The target was the DUF3077 domain-containing protein from Pseudomonas, possibly a single domain of it.

Target sequence: MPHTPKPPDTDPDPPHRPSPIFLIAPDIDNHTLLEYACVSLASANVMASDFARDLKGSQGHTLLGIQQSIMLGEMAVNRVLDNLDPP

Starting antibody Fv, numbered sequentially along each chain: VH: QVQLVESGPALVKPTQTLTLTCSFSGFSLSTSGVGISWIRQPPGKALEWLALIYYNDGKLYSSSLKTRLTISKDTSKSQVVLTMTNMDPVDTATYYCARSGGNDILGPYALDLWGRGTLVTVSS VL: QPVLTQPPSASGTPGQRVTISCSGSSSNIRKTLVSWYQQVPGTAPKLLIYGNKYRYSGVPDRFSGSKSATSASLAISGLQSEDEADYYCAAYYTGGTLELVFGGGTKLTVL

The predicted pose of the binder on its target:
């Protein structure tokens, strides 16, 4: 589904070009894509932790559960990077 | 025309709270992956990143300054605001806002468009 | 606090190739994305390189970036007088927090 972000001008929400969120340039190598994924997952992990402290009760517990899935993804990407760049 | 402009006081007394506004045009903070960072540079010294806010209200802060910083956005006004409490003369610097998340997948992790900066002097 | 180390200065003559290094503590360069910025004195920084090696739009192809497990490098071939500027690397630090870290900067002089 296309995502239509909010526009910057005087009209509150003029149309923008359709999603996806990003276009992957065809020449980005797999190692660089994995580094991007690693940083992106680390970012999500930090943001989830920070947000969970602002939530109460079951919402905070649910978000920390989501964070665990993010952390496991980060660990998997880190393992692939280690395999591709052996010592 | 894509641009960012920083505004705020040129002079702040020690212990006061600094409020800086980044006003931008030519792009939307509602676009997925787009974010605004604040960076400062003391005269003659290196760049120092302060904070970032993304389109989805995700926020990151410099760990050493986190207790003094608050970043927020008003998407309808095309503005991002940084508040820094308890200002001290060592905080004298040029403060920049900068965009991340241009038209590339790697854009969220690079600052592709910068404002011209605003000098904030903290003196008694 | 995480640190990205750059030489404080570099120099070259027109037409030469100059490299500027950027090294971090052991793991923070290895699995992160590096970007490079040019700052002409009195102006705001401009993005040169993102994602370790990709040139930003409008940057001449004589600028190139690379990264190994322990360091990143900005190379400028065919050095020109307008390349005289301060150069900064930046990378995310992911050790328990996530924050963007700039190197200390390198002043490039074109002799």
């Amino acid at each position: 589904m296309p995502h239509t972000p909010k526009p910057p001008d005087t009209d509150p929400d003029p149309p923008h070009r359709p999603s996806p969120i990003f276009l992957i340039a065809p020449d980005i190598d797999n190692h660089t894509l994995l580094e991007y994924a690693c940083v992106s997952l680390a970012s999500a992990n930090v943001m989830a932790s920070d947000f969970a402290r602002d939530l109460k009760g079951s919402q905070g517990h649910t978000l920390l559960g989501i964070q665990q899935s993010i952390m496991l993804g980060e660990m998997a990407v880190n393992r692939v990077l280690d395999n591709l760049d052996p010592p | 025309q894509v641009q960012l402009v920083e505004s705020g006081p040129a002079l702040v007394k020690p212990t006061q709270t600094l409020t800086l506004t980044c006003s931008f045009s030519g792009f939307s903070l509602s676009t997925s992956g787009v974010g605004i960072s604040w960076i400062r540079q003391p005269p003659g010294k290196a760049l120092e990143w302060l904070a970032l806010i993304y389109y989805n209200d995700g926020k990151l802060y410099s760990s050493s300054l986190k207790t003094r910083l608050t970043i927020s956005k008003d998407t309808s006004k095309s503005q991002v605001v940084l508040t820094m409490t308890n200002m001290d003369p060592v905080d004298t610097a040029t403060y920049y806002c900068a965009r991340s998340g241009g038209n590339d997948i790697l854009g969220p992790y690079a600052l592709d468009l910068w404002g011209r900066g605003t000098l904030v002097t903290v003196s008694s | 606090q995480p640190v990205l180390t750059q030489p404080p200065s570099a120099s070259g003559t027109p037409g030469q190739r100059v490299t500027i290094s950027c090294s971090g503590s052991s793991s923070n360069i290895r699995k992160t994305l590096v970007s490079w910025y040019q700052q002409v004195p009195g102006t705001a920084p401009k993005l040169l390189i993102y994602g370790n090696k990709y040139r930003y739009s409008g940057v001449p192809d004589r600028f190139s970036g690379s990264k190994s497990a322990t360091s990143a490098s900005l190379a400028i071939s065919g050095l020109q007088s307008e390349d005289e500027a301060d150069y900064y690397c930046a990378a995310y630090y992911t050790g328990g927090t996530l924050e963007l870290v700039f190197g200390g900067g390198t002043k490039l002089t074109v002799l």

All structures were computed, not measured, as was each judgment of whether a substitution strengthened, weakened or preserved binding.

## Trial 1

Note on glycine in place of light-chain Arg30, lysine in place of Thr32 and threonine in place of Tyr54: predicted binding stayed put. The pose shifted, position 30 in CDR-L1 lost its salt bridge to target Asp82, and Lys32 only grazed target Glu35. Position 54 in CDR-L2 let go of target Ile28 and Asp29. The contacts did not explain why these losses were tolerated. The starting sequence remained the working design.

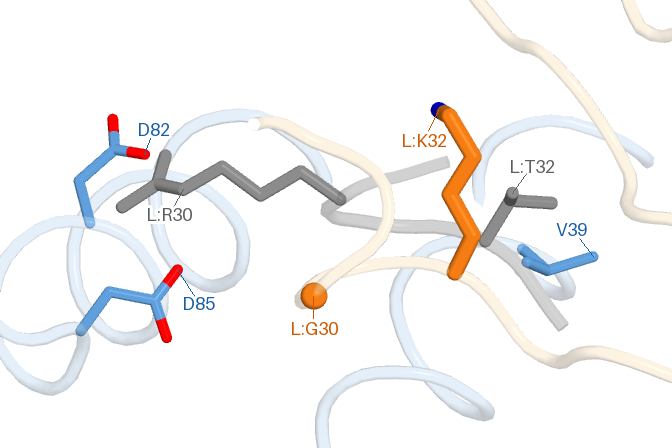
Light-chain Arg30 to glycine and Thr32 to lysine near target Val39, Asp82 and Asp85, with old side chains gray, new ones orange and target residues blue. Dashes in these pictures mark polar contacts in a single prediction; the text follows the consensus of the predictions, so the two can differ.

## Trial 2

Where phenylalanine was put in place of heavy-chain Tyr109, in CDR-H3, computed affinity was preserved. In a shifted pose, the ring still lay against target Tyr36, Val39 and Ser40, but no longer hydrogen-bonded to Ser40. The hydroxyl therefore seemed dispensable. The substitution was not kept.

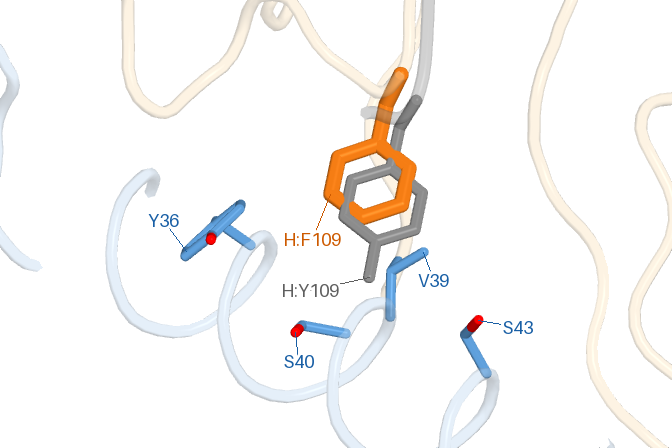
Heavy-chain Tyr109 to phenylalanine, beside target Tyr36, Val39, Ser40 and Ser43.

## Trial 3

With aspartate in place of heavy-chain Thr31, isoleucine in place of heavy-chain Leu60 and methionine in place of light-chain Lys31, predicted binding got better. Asp31 in CDR-H1 made no lasting contact, while Ile60 in CDR-H2 kept target Met47 and traded Val46 for Ser43. Met31 gave up the lysine's contacts with target Asn78, Leu81 and Asp82, but in the shifted pose light-chain Arg30 engaged all three. Light-chain Thr32 and Leu33 also gained contacts with target Glu35. No substitution could be credited alone, and all three entered the working design.

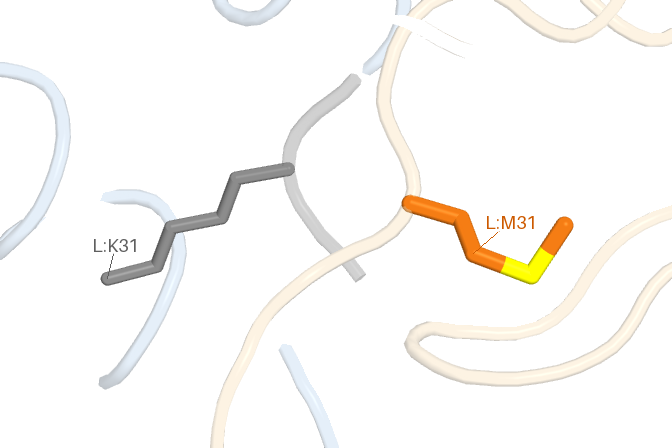
Light-chain Lys31 to methionine, with the old binder laid onto the new pose and no target residue close enough to draw.

## Trial 4

Note on asparagine in place of light-chain Arg30: predicted binding went down. Arginine had formed salt bridges to target Asp82 and Asp85, hydrogen-bonded to Asn78 and rested against Leu81. The shorter, neutral asparagine held none of these. Arg30 had perhaps been expendable in trial 1 because light-chain Lys31 was still available to this acidic patch. The arginine stayed.

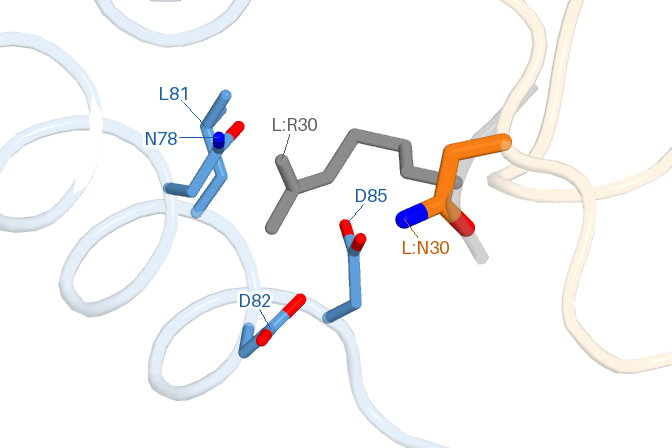
Light-chain Arg30 to asparagine, with target Asn78, Leu81, Asp82 and Asp85.

## Trial 5

Where phenylalanine stood in place of heavy-chain Asp57, with proline in place of light-chain Arg30, serine in place of Thr32 and glycine in place of Leu33, computed affinity fell sharply. No reliable pose emerged. Asp57 had made no lasting contact, but the CDR-L1 trio had covered the target's acidic patch and its helical face at Glu35, Tyr36 and Val39. Removing both charge and bulk there was a plausible cause. The variant was dropped.

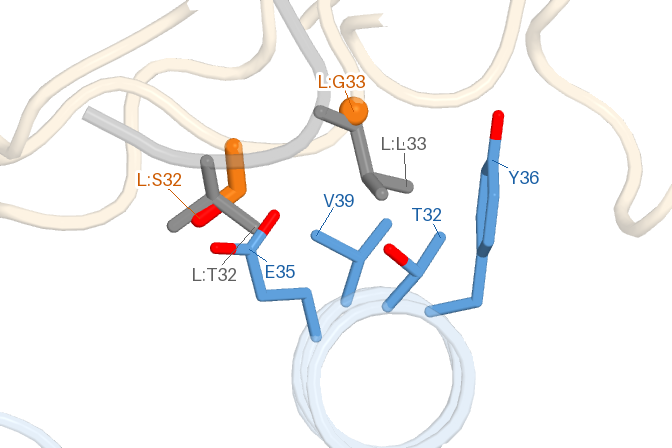
Light-chain Leu33 to glycine and Thr32 to serine, with target Thr32, Glu35, Tyr36 and Val39.

## Trial 6

With asparagine in place of heavy-chain Tyr54, methionine in place of light-chain Tyr92 and tyrosine in place of light-chain Thr94, predicted binding stayed where it was. In CDR-L3, Met92 still covered target Val39, and the larger Tyr94 added a hydrogen bond to target Asn78. However, heavy-chain positions 54 and 60 loosened from target Met47, and heavy-chain Lys66 lost its salt bridge to target Asp50. Gains and losses may have cancelled, and nothing was kept.

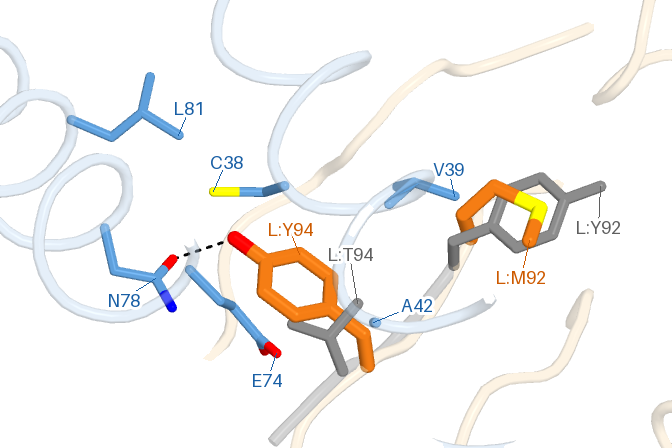
Light-chain Thr94 to tyrosine and Tyr92 to methionine, with target Cys38, Val39, Ala42, Glu74, Asn78 and Leu81.

## Trial 7

Note on arginine in place of heavy-chain Gly107: predicted binding held level. Neither residue engaged the target steadily from this CDR-H3 position. The pose shifted, bringing heavy-chain Asn103 to target Leu23 and heavy-chain Ile105 to target Phe22, while the hydrogen bond to target Ser40 disappeared. The glycine stayed.

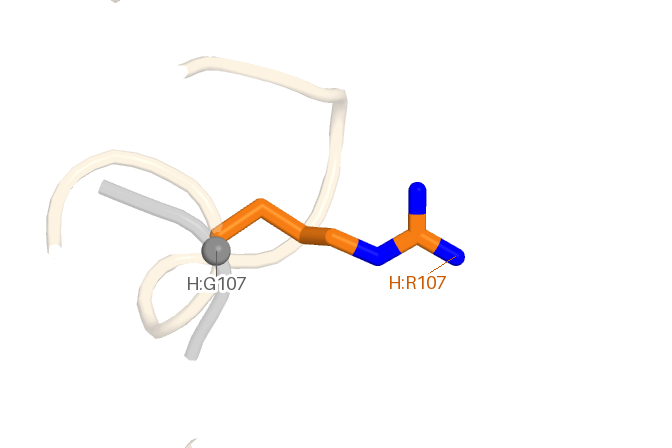
Heavy-chain Gly107 to arginine, with no target residue near enough to draw.

## Trial 8

Where valine was put in place of heavy-chain Tyr55, asparagine in place of light-chain Thr32 and valine in place of light-chain Leu98, computed affinity dropped steeply. The complex could not be modelled with confidence. Tyr55 had only brushed target His16, whereas Thr32 and Leu98 had both touched target Val39. A more polar residue and a shorter one may have covered that hydrophobic spot poorly, though neither was tested alone. All three were discarded.

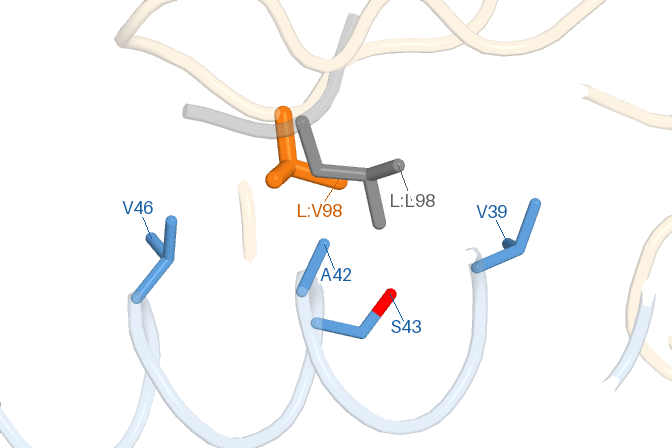
Light-chain Leu98 to valine, with target Val39, Ala42, Ser43 and Val46.

## Trial 9

With tyrosine in place of light-chain Arg30, asparagine in place of Tyr54 and serine in place of Tyr92, predicted binding got much worse. No dependable pose was found. The substitutions removed the charge facing target Asp82 and Asp85 and the rings resting on target Ile28 and Val39, which together may have been too much to lose. The working design was unchanged.

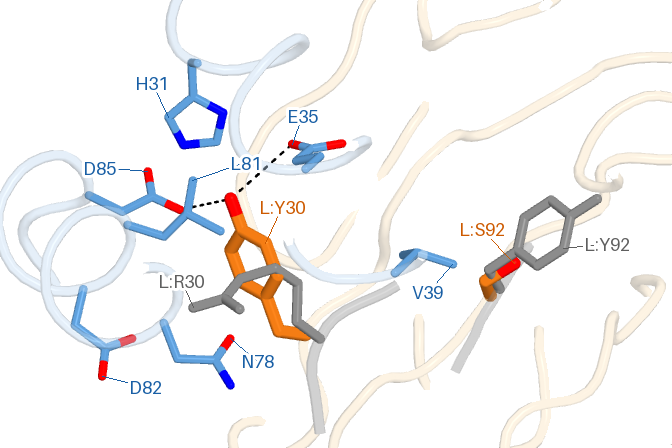
Light-chain Arg30 to tyrosine and Tyr92 to serine, with target His31, Glu35, Val39, Asn78, Leu81, Asp82 and Asp85.

## Trial 10

Note on leucine in place of heavy-chain Gly33, methionine in place of heavy-chain Ile105, serine in place of light-chain Arg30 and threonine in place of light-chain Gly51: predicted binding went down. Leu33 gained packing against target Phe22, and Thr51 hydrogen-bonded to target Tyr36. But Met105 lost the isoleucine's hold on target Ile24, and Ser30 left the acidic patch. The losses apparently outweighed the gains, and the set was dropped.

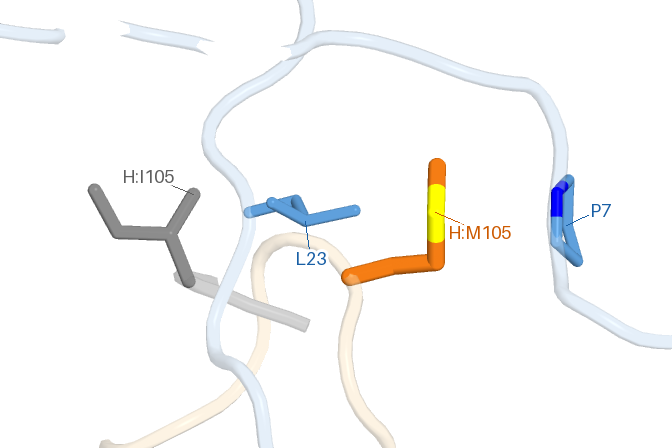
Heavy-chain Ile105 to methionine, with the old binder laid onto the new pose, near target Pro7 and Leu23.

## Trial 11

Where the heavy chain carried arginine in place of Ile60, glycine in place of Asn103 and glutamine in place of Gly107, computed affinity slipped. Arg60 met target Val46 instead of Ser43 and Met47, and heavy-chain Tyr54 also left Met47. Positions 103 and 107 made little or no contact before or after. Uncovering the hydrophobic methionine may have contributed, although a similar loss was tolerated in trial 6. None was kept.

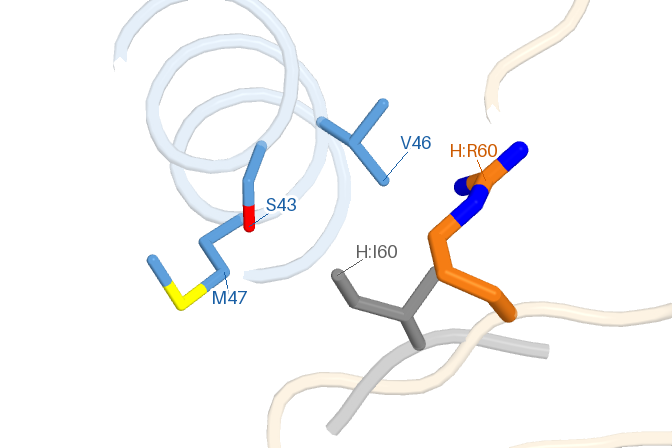
Heavy-chain Ile60 to arginine, with target Ser43, Val46 and Met47.

## Trial 12

With arginine in place of heavy-chain Pro108, predicted binding improved. Both residues lay against target Phe22, and heavy-chain Tyr109 lost its hydrogen bond to target Ser40, so the contacts did not explain the gain. Removing proline may have relaxed the CDR-H3 backbone. Arg108 joined the working design.

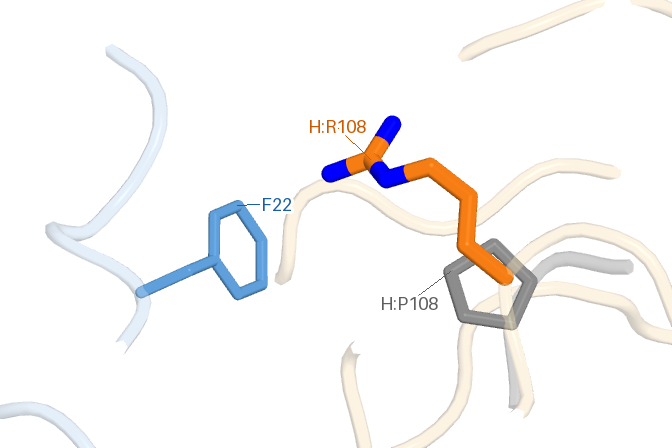
Heavy-chain Pro108 to arginine, beside target Phe22.

## Trial 13

Note on tyrosine in place of heavy-chain Asp31, valine in place of heavy-chain Tyr55, tyrosine in place of light-chain Arg30 and lysine in place of light-chain Tyr92: predicted binding went far down. The model gave no trustworthy pose. Neither heavy-chain residue had been in steady contact, so suspicion fell on the lost salt bridges to target Asp82 and Asp85 and on the charge introduced beside target Val39. The variant was set aside.

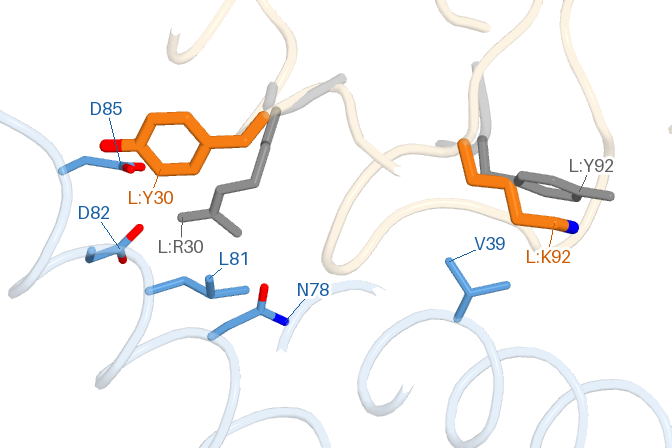
Light-chain Arg30 to tyrosine and Tyr92 to lysine, laid onto the earlier design's pose, with target Val39, Asn78, Leu81, Asp82 and Asp85.

## Trial 14

Where glycine stood in place of heavy-chain Asn103, with lysine in place of light-chain Ile29, leucine in place of Thr32 and phenylalanine in place of Tyr92, computed affinity climbed. Positions 103 and 29 stayed clear of the target. Leu32 kept target Glu35 and Val39 and added Cys38, while Phe92 remained on Val39 and light-chain Thr94 withdrew from Cys38 and Val39. More hydrophobic cover on this helix may have helped, though no substitution was isolated. All four were carried forward.

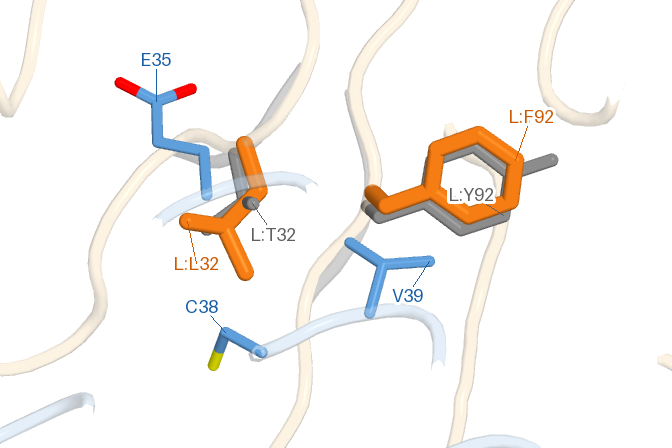
Light-chain Thr32 to leucine and Tyr92 to phenylalanine, with target Glu35, Cys38 and Val39.

## Trial 15

With aspartate in place of heavy-chain Ser28, glycine in place of Ser32 and arginine in place of Tyr109, plus serine in place of light-chain Leu33, predicted binding got worse. The two CDR-H1 serines had only skimmed the target. Arg109 kept target Tyr36 and Val39 but lost Ser40. Ser33 retained the backbone hydrogen bond to target Glu35 yet lost the leucine's packing on Glu35, Tyr36 and Val39. Thinner nonpolar cover was a likely cause, and the working design stood.

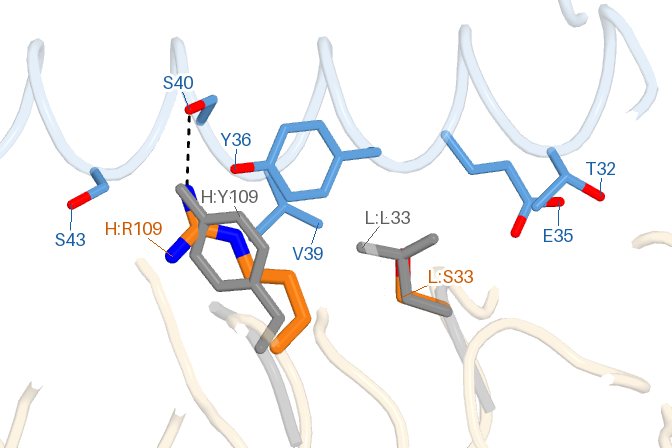
Heavy-chain Tyr109 to arginine and light-chain Leu33 to serine, with target Thr32, Glu35, Tyr36, Val39, Ser40 and Ser43.

## Trial 16

Note on arginine in place of light-chain Gly95: predicted binding stayed put. This CDR-L3 glycine had grazed target Glu74, whereas arginine formed a salt bridge to target Asp82. Light-chain Thr94 regained target Cys38, but light-chain Leu98 left target Val39. A second positive charge at an aspartate already served by light-chain Arg30 perhaps had little to add. It was not kept.

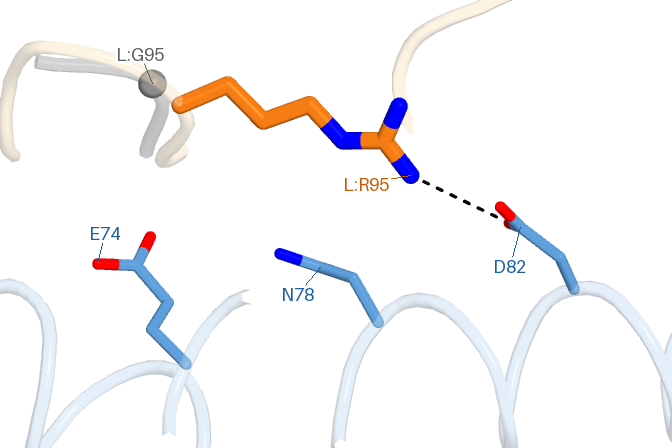
Light-chain Gly95 to arginine, with target Glu74, Asn78 and Asp82.

## The final design

The best design came from trial 14. It carried heavy-chain Asp31, Ile60, Gly103 and Arg108, and light-chain Lys29, Met31, Leu32 and Phe92. Its predicted binding was far better than the starting antibody's, and its interface was modelled with moderate confidence.

Final sequence: VH: QVQLVESGPALVKPTQTLTLTCSFSGFSLSDSGVGISWIRQPPGKALEWLALIYYNDGKIYSSSLKTRLTISKDTSKSQVVLTMTNMDPVDTATYYCARSGGGDILGRYALDLWGRGTLVTVSS VL: QPVLTQPPSASGTPGQRVTISCSGSSSNKRMLLVSWYQQVPGTAPKLLIYGNKYRYSGVPDRFSGSKSATSASLAISGLQSEDEADYYCAAFYTGGTLELVFGGGTKLTVL

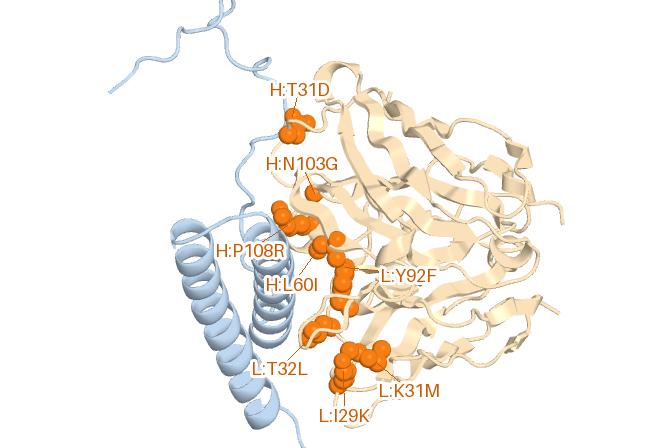
The final complex, with the target pale blue, the binder pale orange and side chains that differ from the start as orange spheres.

## What the predictions favored

The predictions favored hydrophobic cover over the target helix around Tyr36 and Val39, supplied by light-chain Leu32, Leu33, Phe92 and Leu98 and by a ring at heavy-chain 109, whose hydroxyl was optional. Nonpolar side chains extended that cover: heavy-chain Ile105 and Leu106 over target Phe22, Ile24 and Ile28, and heavy-chain Tyr54 and Ile60 over target Met47. Arginine was preferred to proline at heavy-chain 108, for uncertain reasons.

Around this core, the models favored a long, positive side chain at light-chain 30, facing target Asp82 and Asp85. The final model also paired light-chain Lys53 and Lys67 with target Asp29 and Glu35, and heavy-chain Asp31 and Lys66 with target Arg17 and Asp50, though none of these pairs was tested alone.

The clearest thing to avoid was removing light-chain Arg30 once the neighboring Lys31 was gone. Small or polar replacements for the residues covering target Tyr36 and Val39 were also disfavored, although that evidence came from combined substitutions.